# Designing a minibinder against a clostridial anti-sigma F factor antagonist

A serine at the start of a helix marks this site on the anti-sigma F factor antagonist from Clostridia. An aspartate precedes it, and leucines, isoleucines and arginines lie nearby.

Target sequence: MLLNTVTMDGSLVVKVKGELDLLTAETFRNLVERELNRGRAQNLILDMEHVSFIDSSGLGVILGRYRRIREQGGTMAIVGVKPHVKRILELAGIMGIIKIYEETDQALADVN

Starting binder, 69 residues: MPEPSEEEELEERFDDFDKEFFELLEEAEESGNPEEVIEKLKEFMEKRDLTIFQREFFEALIEILEKLQ

The two are predicted to dock like this:
Amino acid sequence: MLLNTVTMDGSLVVKVKGELDLLTAETFRNLVERELNRGRAQNLILDMEHVSFIDSSGLGVILGRYRRIREQGGTMAIVGVKPHVKRILELAGIMGIIKIYEETDQALADVN
Amino acid sequence: MPEPSEEEELEERFDDFDKEFFELLEEAEESGNPEEVIEKLKEFMEKRDLTIFQREFFEALIEILEKLQ
């Protein structure tokens, strides 16, 4: 799993490449928490364009970040979801609580 | 060095826990009864050892379903 982050206009943009699963969930959680704790971002944009696999642990870490962002008054968005990952997000109810965009610029405009 | 197909890779990555879990979610989607879904999820959680992230997910999902009454 590869993680890249940038803060843009009060939003933390996290790009994930590879898998969000039992082996990677803790690393993802720790990075995002560290960046949010710097106090430079209210919102979280998760770029999943290059995510190839997600399991129940990955779903849990996404929802944990959703709750953290909501508690601080921000908005969470997801960008770019492959069809097989999208099906898993649909089954888990994620689509009903986190809005999914095709491009990062769309998400950035909407969360502010 | 052979690369598995996306379908083969997905099948190999799901363990028995996740197979059962996603089957439960598919049944819940088909039933359309939130109270029945909540009960099945709680039973699923009680019969298994959950990771911290799995527990976080299940608790959040149940909260969402309970608020939809």

All structures here are predictions, and every effect on binding is computed from them rather than measured. Each mutant is built on, and compared with, the best design so far, called the reference. Replacements are always in the binder.

## Tyrosine in place of Phe21

Problem: What does adding a hydroxyl to this helix 2 ring do?

Solution: It is predicted to weaken binding. Phe21 rests against the target's Ser56, whereas the tyrosine mutant cannot be placed reliably. The hydroxyl may lack room or a partner.

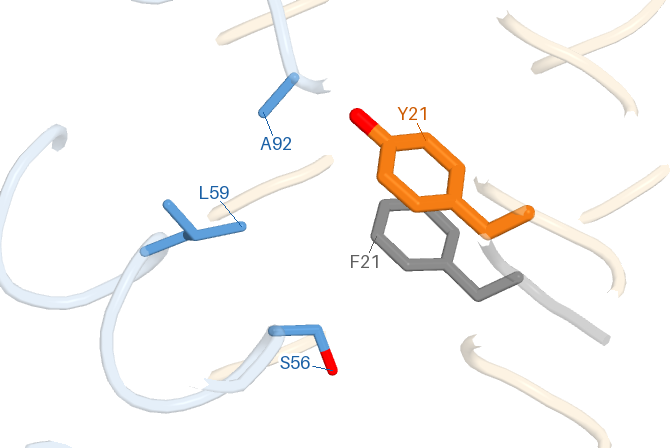
Tyrosine in place of Phe21 near target Ser56, Leu59 and Ala92, with the old side chain gray, the new one orange and target residues blue. Only one of the repeated predictions is pictured each time, with dashes for its possible hydrogen bonds; only those that persist from model to model count as bonds in the text.

## Isoleucine in place of Glu26

Problem: How does isoleucine compare with glutamate here in helix 2?

Solution: The modelled interface improves. Both side chains touch the target's Leu91, but isoleucine offers it an uncharged, hydrocarbon surface, probably a better match. Although binder Thr51 loses contact with target Leu22, this mutant becomes the reference.

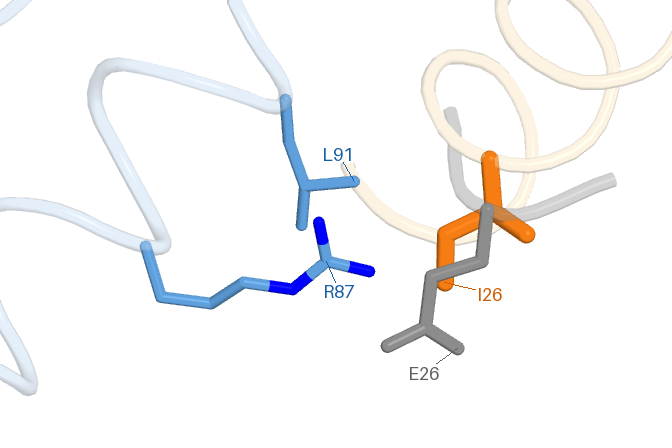
Isoleucine in place of Glu26, with target Arg87 and Leu91.

## Aspartate in place of Glu6, glutamine in place of Phe53 and Ile64

Problem: What follows from shortening a helix 1 acid and making two helix 4 positions polar?

Solution: The combination is predicted to be severely damaging, and no dependable pose emerges. In the reference, Glu6 hydrogen-bonds to target His84, binder Phe53 lies across target Ala25, Glu26, Arg29, Ser57 and Val61, and Ile64 meets target Ile97. Lost hydrophobic packing is a plausible cause, but no single replacement can be blamed.

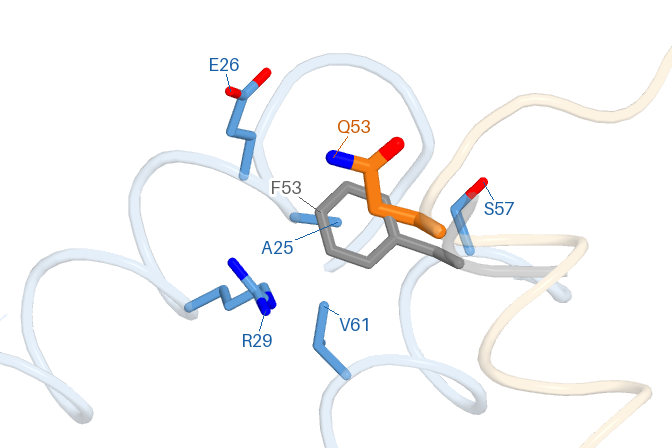
Glutamine in place of binder Phe53, with target Ala25, Glu26, Arg29, Ser57 and Val61.

## Glycine in place of Phe21

Problem: What happens when this side chain is removed?

Solution: The modelled interface deteriorates. The ring covers target Ser56 and Leu59, while glycine keeps no stable contact. Binder Gln54 also loses its hydrogen bond to target Ser56, and Leu25 leaves target Ala92, despite new contacts elsewhere. With tyrosine also unfavorable, the space seems suited to a plain nonpolar ring.

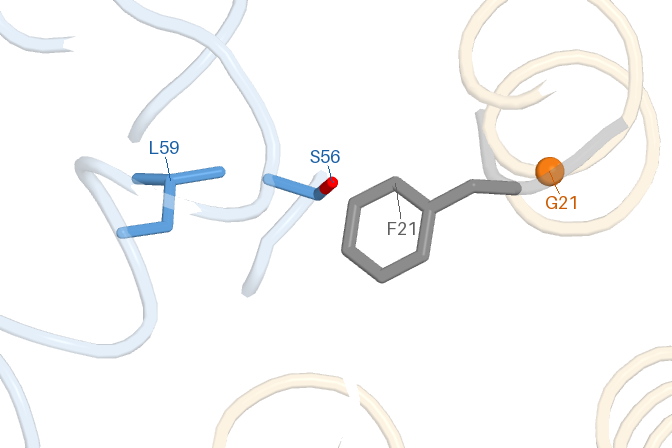
Glycine in place of Phe21, with target Ser56 and Leu59.

## Leucine in place of Ile64

Problem: Does moving a side-chain branch matter in helix 4?

Solution: It is predicted to weaken binding greatly. Ile64 sits against target Ile97, and with leucine the complex has no trustworthy pose. Since the two are equal in size and similarly hydrophobic, shape may be responsible, though the contacts do not show how.

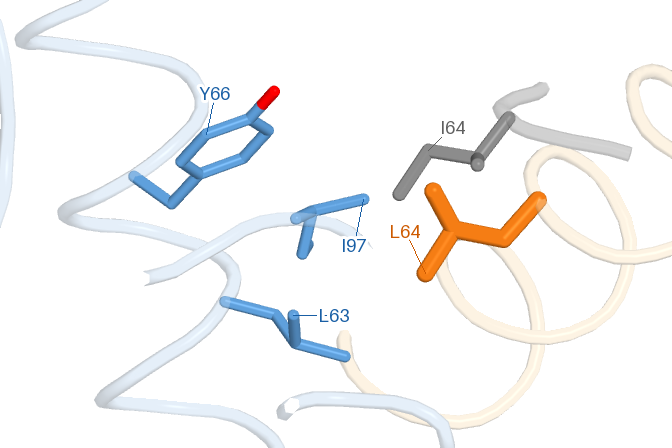
Leucine in place of Ile64, with target Leu63, Tyr66 and Ile97.

## Serine in place of Asp18

Problem: How does a small neutral residue fare at this acidic helix 2 position?

Solution: The replacement is predicted to be very damaging, leaving the pose uncertain. Asp18 hydrogen-bonds to target Ser56 while lying close to the like charge of target Asp55. Carboxylates are good acceptors at the start of a helix, where Ser56 sits, and that benefit may outweigh the repulsion.

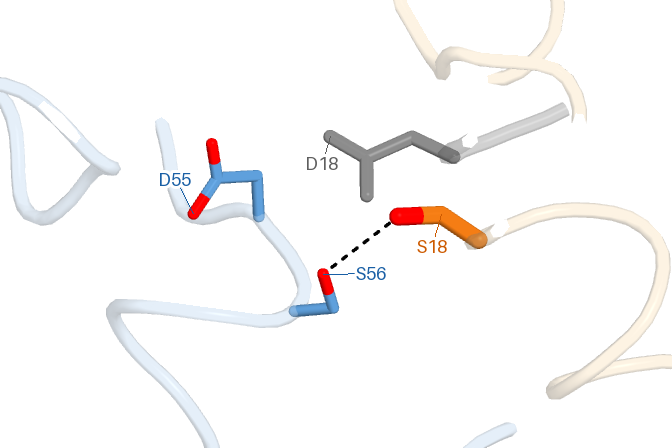
Serine in place of Asp18, with target Asp55 and Ser56.

## Aspartate in place of Glu6, tyrosine in place of Phe21, leucine in place of Ala60

Problem: What do these replacements, spread over three helices, do together?

Solution: The modelled interface deteriorates sharply, with no reliable arrangement of the chains. The original residues touch target His84 (Glu6), Ser56 and Leu59 (Phe21), and Leu63 and Arg67 (Ala60). Tyr21 is unfavorable alone, and the others may add to the harm, but their shares cannot be separated.

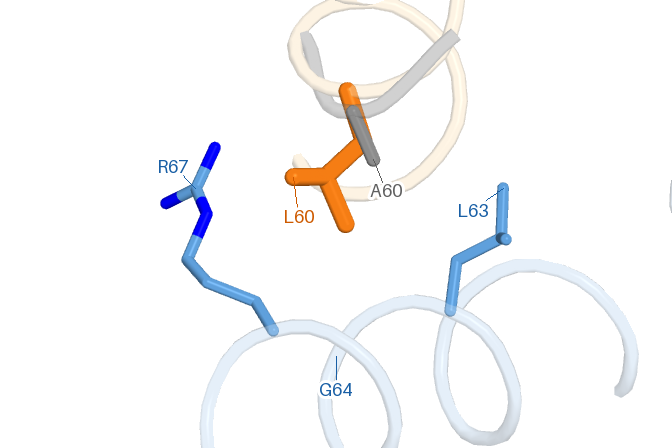
Leucine in place of Ala60, with target Leu63, Gly64 and Arg67.

## Phenylalanine in place of Leu10

Problem: What is the effect of an aromatic ring here in helix 1?

Solution: It is predicted to weaken binding. Leucine touches target His84, and phenylalanine extends this to the target's Ser52, Phe53, Val85 and Ile88. However, binder Phe21, Leu25 and Glu56 lose their links to target Leu59, Ala92 and Arg65, respectively. The ring may gain local contact by nudging the rest of the binder out of position.

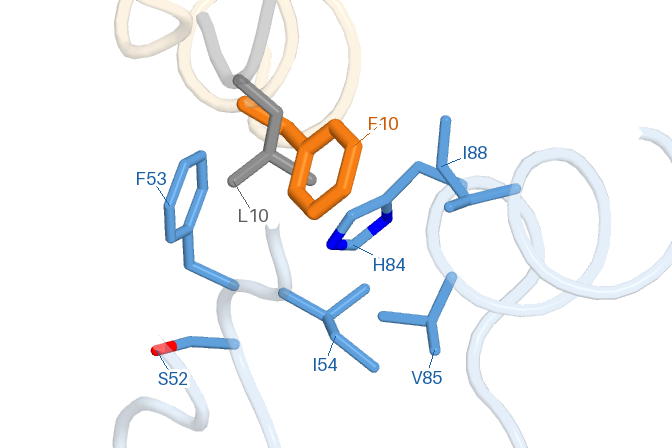
Phenylalanine in place of Leu10, with target Ser52, Phe53, Ile54, His84, Val85 and Ile88.

## Arginine in place of Phe22

Problem: What does a positive charge do at this helix 2 position?

Solution: A large loss of binding is predicted. Phe22 nestles against target Leu59 and Ile88, while the arginine mutant finds no convincing pose. Those hydrocarbon neighbors probably cannot compensate for burying a charge.

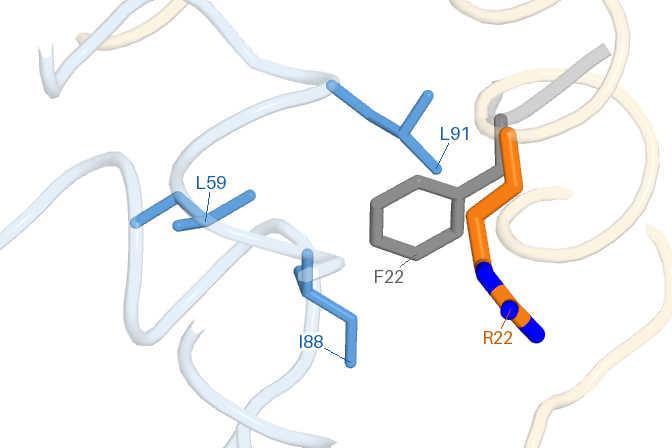
Arginine in place of Phe22, with target Leu59, Ile88 and Leu91.

## Valine in place of Ala60

Problem: How does a slightly larger side chain fare here in helix 4?

Solution: Valine is predicted to strengthen binding. It keeps alanine's partners, target Leu63 and Arg67, and its extra methyl groups probably fill the space better. The salt bridge to target Arg67 passes from binder Glu63 to binder Glu56. This mutant is the new reference.

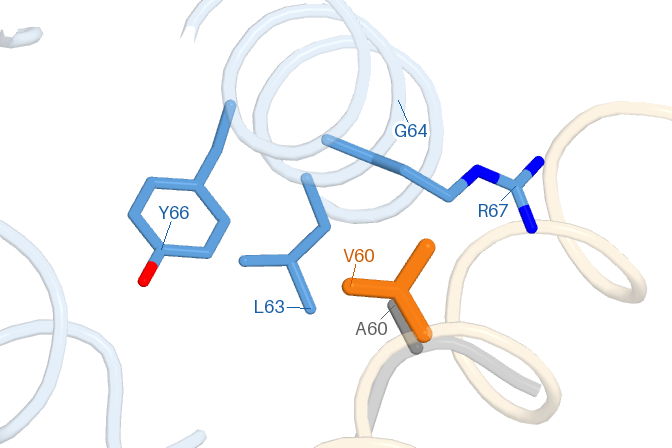
Valine in place of Ala60, with target Leu63, Gly64, Tyr66 and Arg67.

## Arginine in place of Asp18, methionine in place of Phe22, isoleucine in place of Phe57

Problem: What comes of reversing a charge and exchanging two rings for aliphatic chains?

Solution: The set is predicted to be highly damaging and yields no credible pose. It removes the carboxylate bonded to target Ser56, Phe22's ring against target Leu59, Ile88 and Leu91, and Phe57's ring against target Leu59, Gly60, Leu63 and Ala92. Any of these losses could contribute.

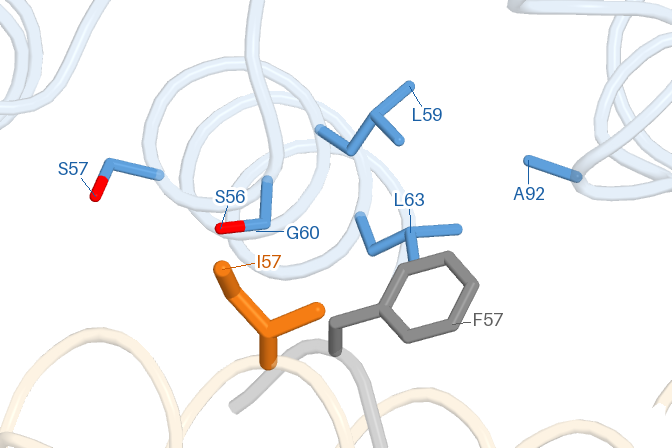
Isoleucine in place of Phe57, with target Ser56, Ser57, Leu59, Gly60, Leu63 and Ala92.

## Histidine in place of Val60

Problem: How does a polar ring compare with valine?

Solution: The modelled interface deteriorates markedly. Histidine keeps target Leu63 but trades Arg67 for Ile97. Farther off, binder Phe21 parts from target Ser56 and Leu59, and Leu25 from target Ala92. The ring seems too bulky or polar for the space and may shift the binder.

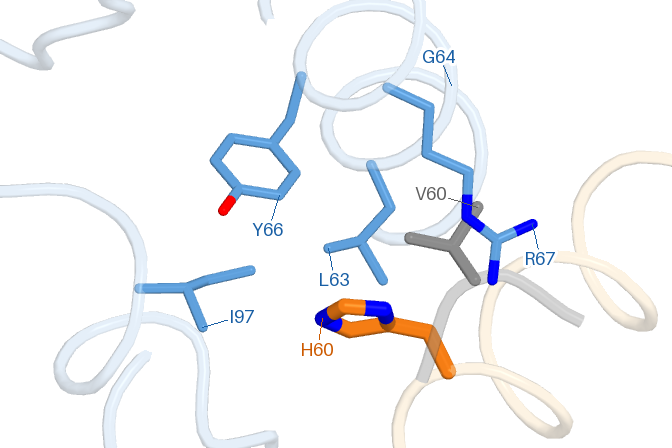
Histidine in place of Val60, with target Leu63, Gly64, Tyr66, Arg67 and Ile97.

## Glutamine in place of Leu10, tyrosine in place of Phe22, glutamate in place of Lys67

Problem: What results from two more polar side chains and a charge reversal in helix 4?

Solution: Together they are predicted to be advantageous, and the mutant becomes the reference. Gln10 keeps leucine's contacts with the target's Phe53 and His84, adds Ile88 and hydrogen-bonds to the backbone of Ile54. Tyr22 retains target Leu91 but gives up Leu59 and Ile88. Glu67 forms a salt bridge with target Arg70, where lysine faced a like charge. Binder Asp18 also gains a bond to the backbone of target Ser56. The new polar pairings may explain the gain, but no replacement is tested alone.

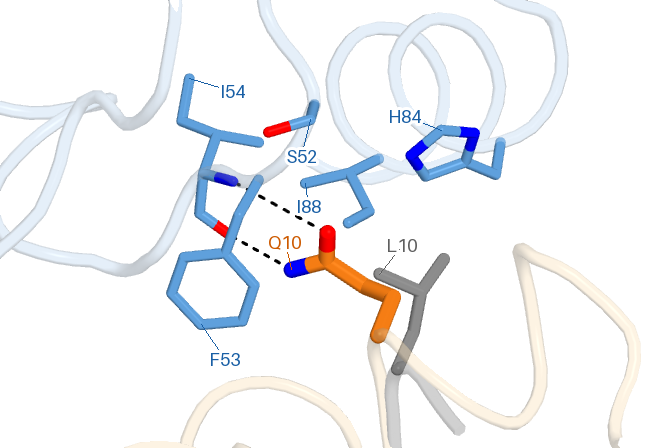
Glutamine in place of Leu10, with target Ser52, Phe53, Ile54, His84 and Ile88.

## Valine in place of Glu7 and Tyr22, glycine in place of Phe57

Problem: What happens when an acid and two aromatic residues all shrink?

Solution: Predicted binding weakens greatly. Val7 settles against target His84, which glutamate only grazes. Val22, however, scarcely reaches tyrosine's partner, target Leu91, and Gly57 gives up the ring's packing against target Leu59, Leu63 and Ala92. The lost aromatic surface probably outweighs the added contact.

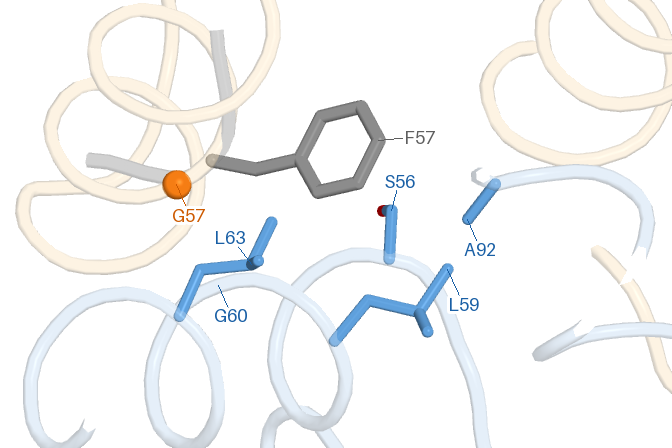
Glycine in place of Phe57, with target Ser56, Leu59, Gly60, Leu63 and Ala92.

## Methionine in place of binder Phe53

Problem: What does a flexible hydrophobic chain do at this helix 4 position?

Solution: It is predicted to be tolerated, with essentially no change, so the reference stays. Methionine preserves contact with the target's Ala25, Glu26, Ser57 and Val61. It loses Arg29, which gains a salt bridge to binder Glu56. Nonpolar bulk appears to matter more here than aromaticity.

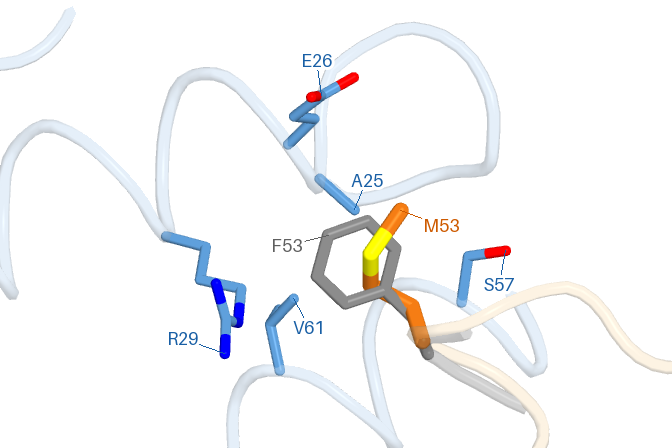
Methionine in place of binder Phe53, with target Ala25, Glu26, Arg29, Ser57 and Val61.

## Serine in place of Asp18, glutamate in place of Gln54, glycine in place of Phe57

Problem: How do two polar exchanges combine with the removal of a ring?

Solution: The modelled interface deteriorates severely. Ser18 and Glu54 both still hydrogen-bond to target Ser56, but serine lacks aspartate's additional bond to that residue's backbone. Gly57 only brushes target Gly60 and Leu63, where phenylalanine packs against Leu59, Leu63 and Ala92. Both losses may count, and the effect of Glu54 is unresolved.

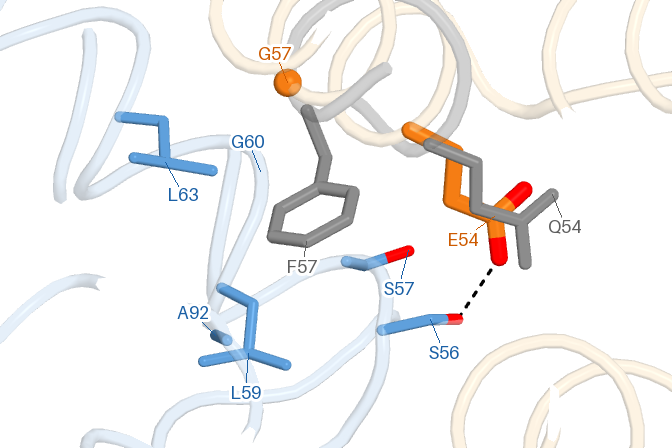
Glycine in place of Phe57 and glutamate in place of Gln54, with target Ser56, Ser57, Leu59, Gly60, Leu63 and Ala92.

## Glycine in place of Phe57

Problem: What does this replacement do on its own?

Solution: It is predicted to weaken binding drastically. The ring's packing against target Leu59, Leu63 and Ala92 vanishes, and binder Phe21 also loses target Leu59. New salt bridges from binder Glu59 and Glu63 to target Arg67 do not compensate. Glycine probably leaves a cavity and may loosen helix 4, which could suffice to explain both combined mutants containing it.

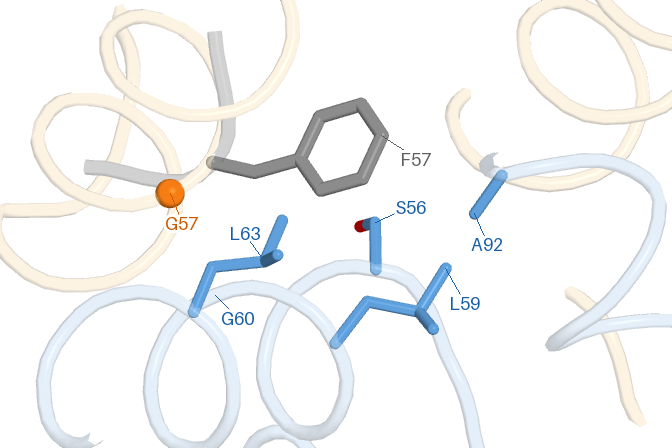
Glycine in place of Phe57 as the only change, with target Ser56, Leu59, Gly60, Leu63 and Ala92.

## The final design and what this target wants

The best design carries Gln10, Tyr22, Ile26, Val60 and Glu67. Its interface is confidently modelled, and it is predicted to bind far better than the starting binder.

Final sequence: MPEPSEEEEQEERFDDFDKEFYELLIEAEESGNPEEVIEKLKEFMEKRDLTIFQREFFEVLIEILEELQ

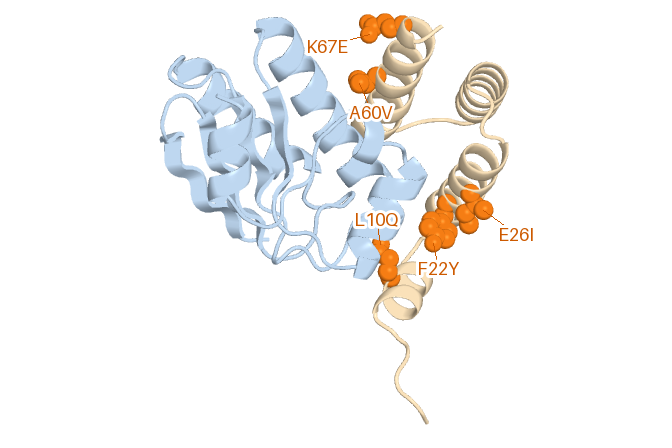
The whole final complex, with the target pale blue, the binder pale orange and side chains that differ from the start as orange spheres.

The predictions favor a closely fitted hydrophobic center. Binder Phe21 and Phe57 cover the target's Leu59, with Phe57 also reaching Leu63 and Ala92. Against target Leu91, they favor isoleucine at binder position 26 and a ring at 22. Along helix 4, phenylalanine or methionine suits position 53, compact valine suits 60, and isoleucine is preferred to leucine at 64.

Around this center, the models favor matched polar groups, above all binder Asp18 bonded to target Ser56. Binder Gln10 against the backbone of target Ile54 and binder Glu67 opposite target Arg70 also look useful, though they are supported only as a set with Tyr22.

In the binder, the predictions argue against glycine at 21 or 57, tyrosine at 21, arginine at 22, serine at 18, and bulky rings such as phenylalanine at 10 or histidine at 60. Extra contact at one position appears to help only when the rest of the interface stays seated.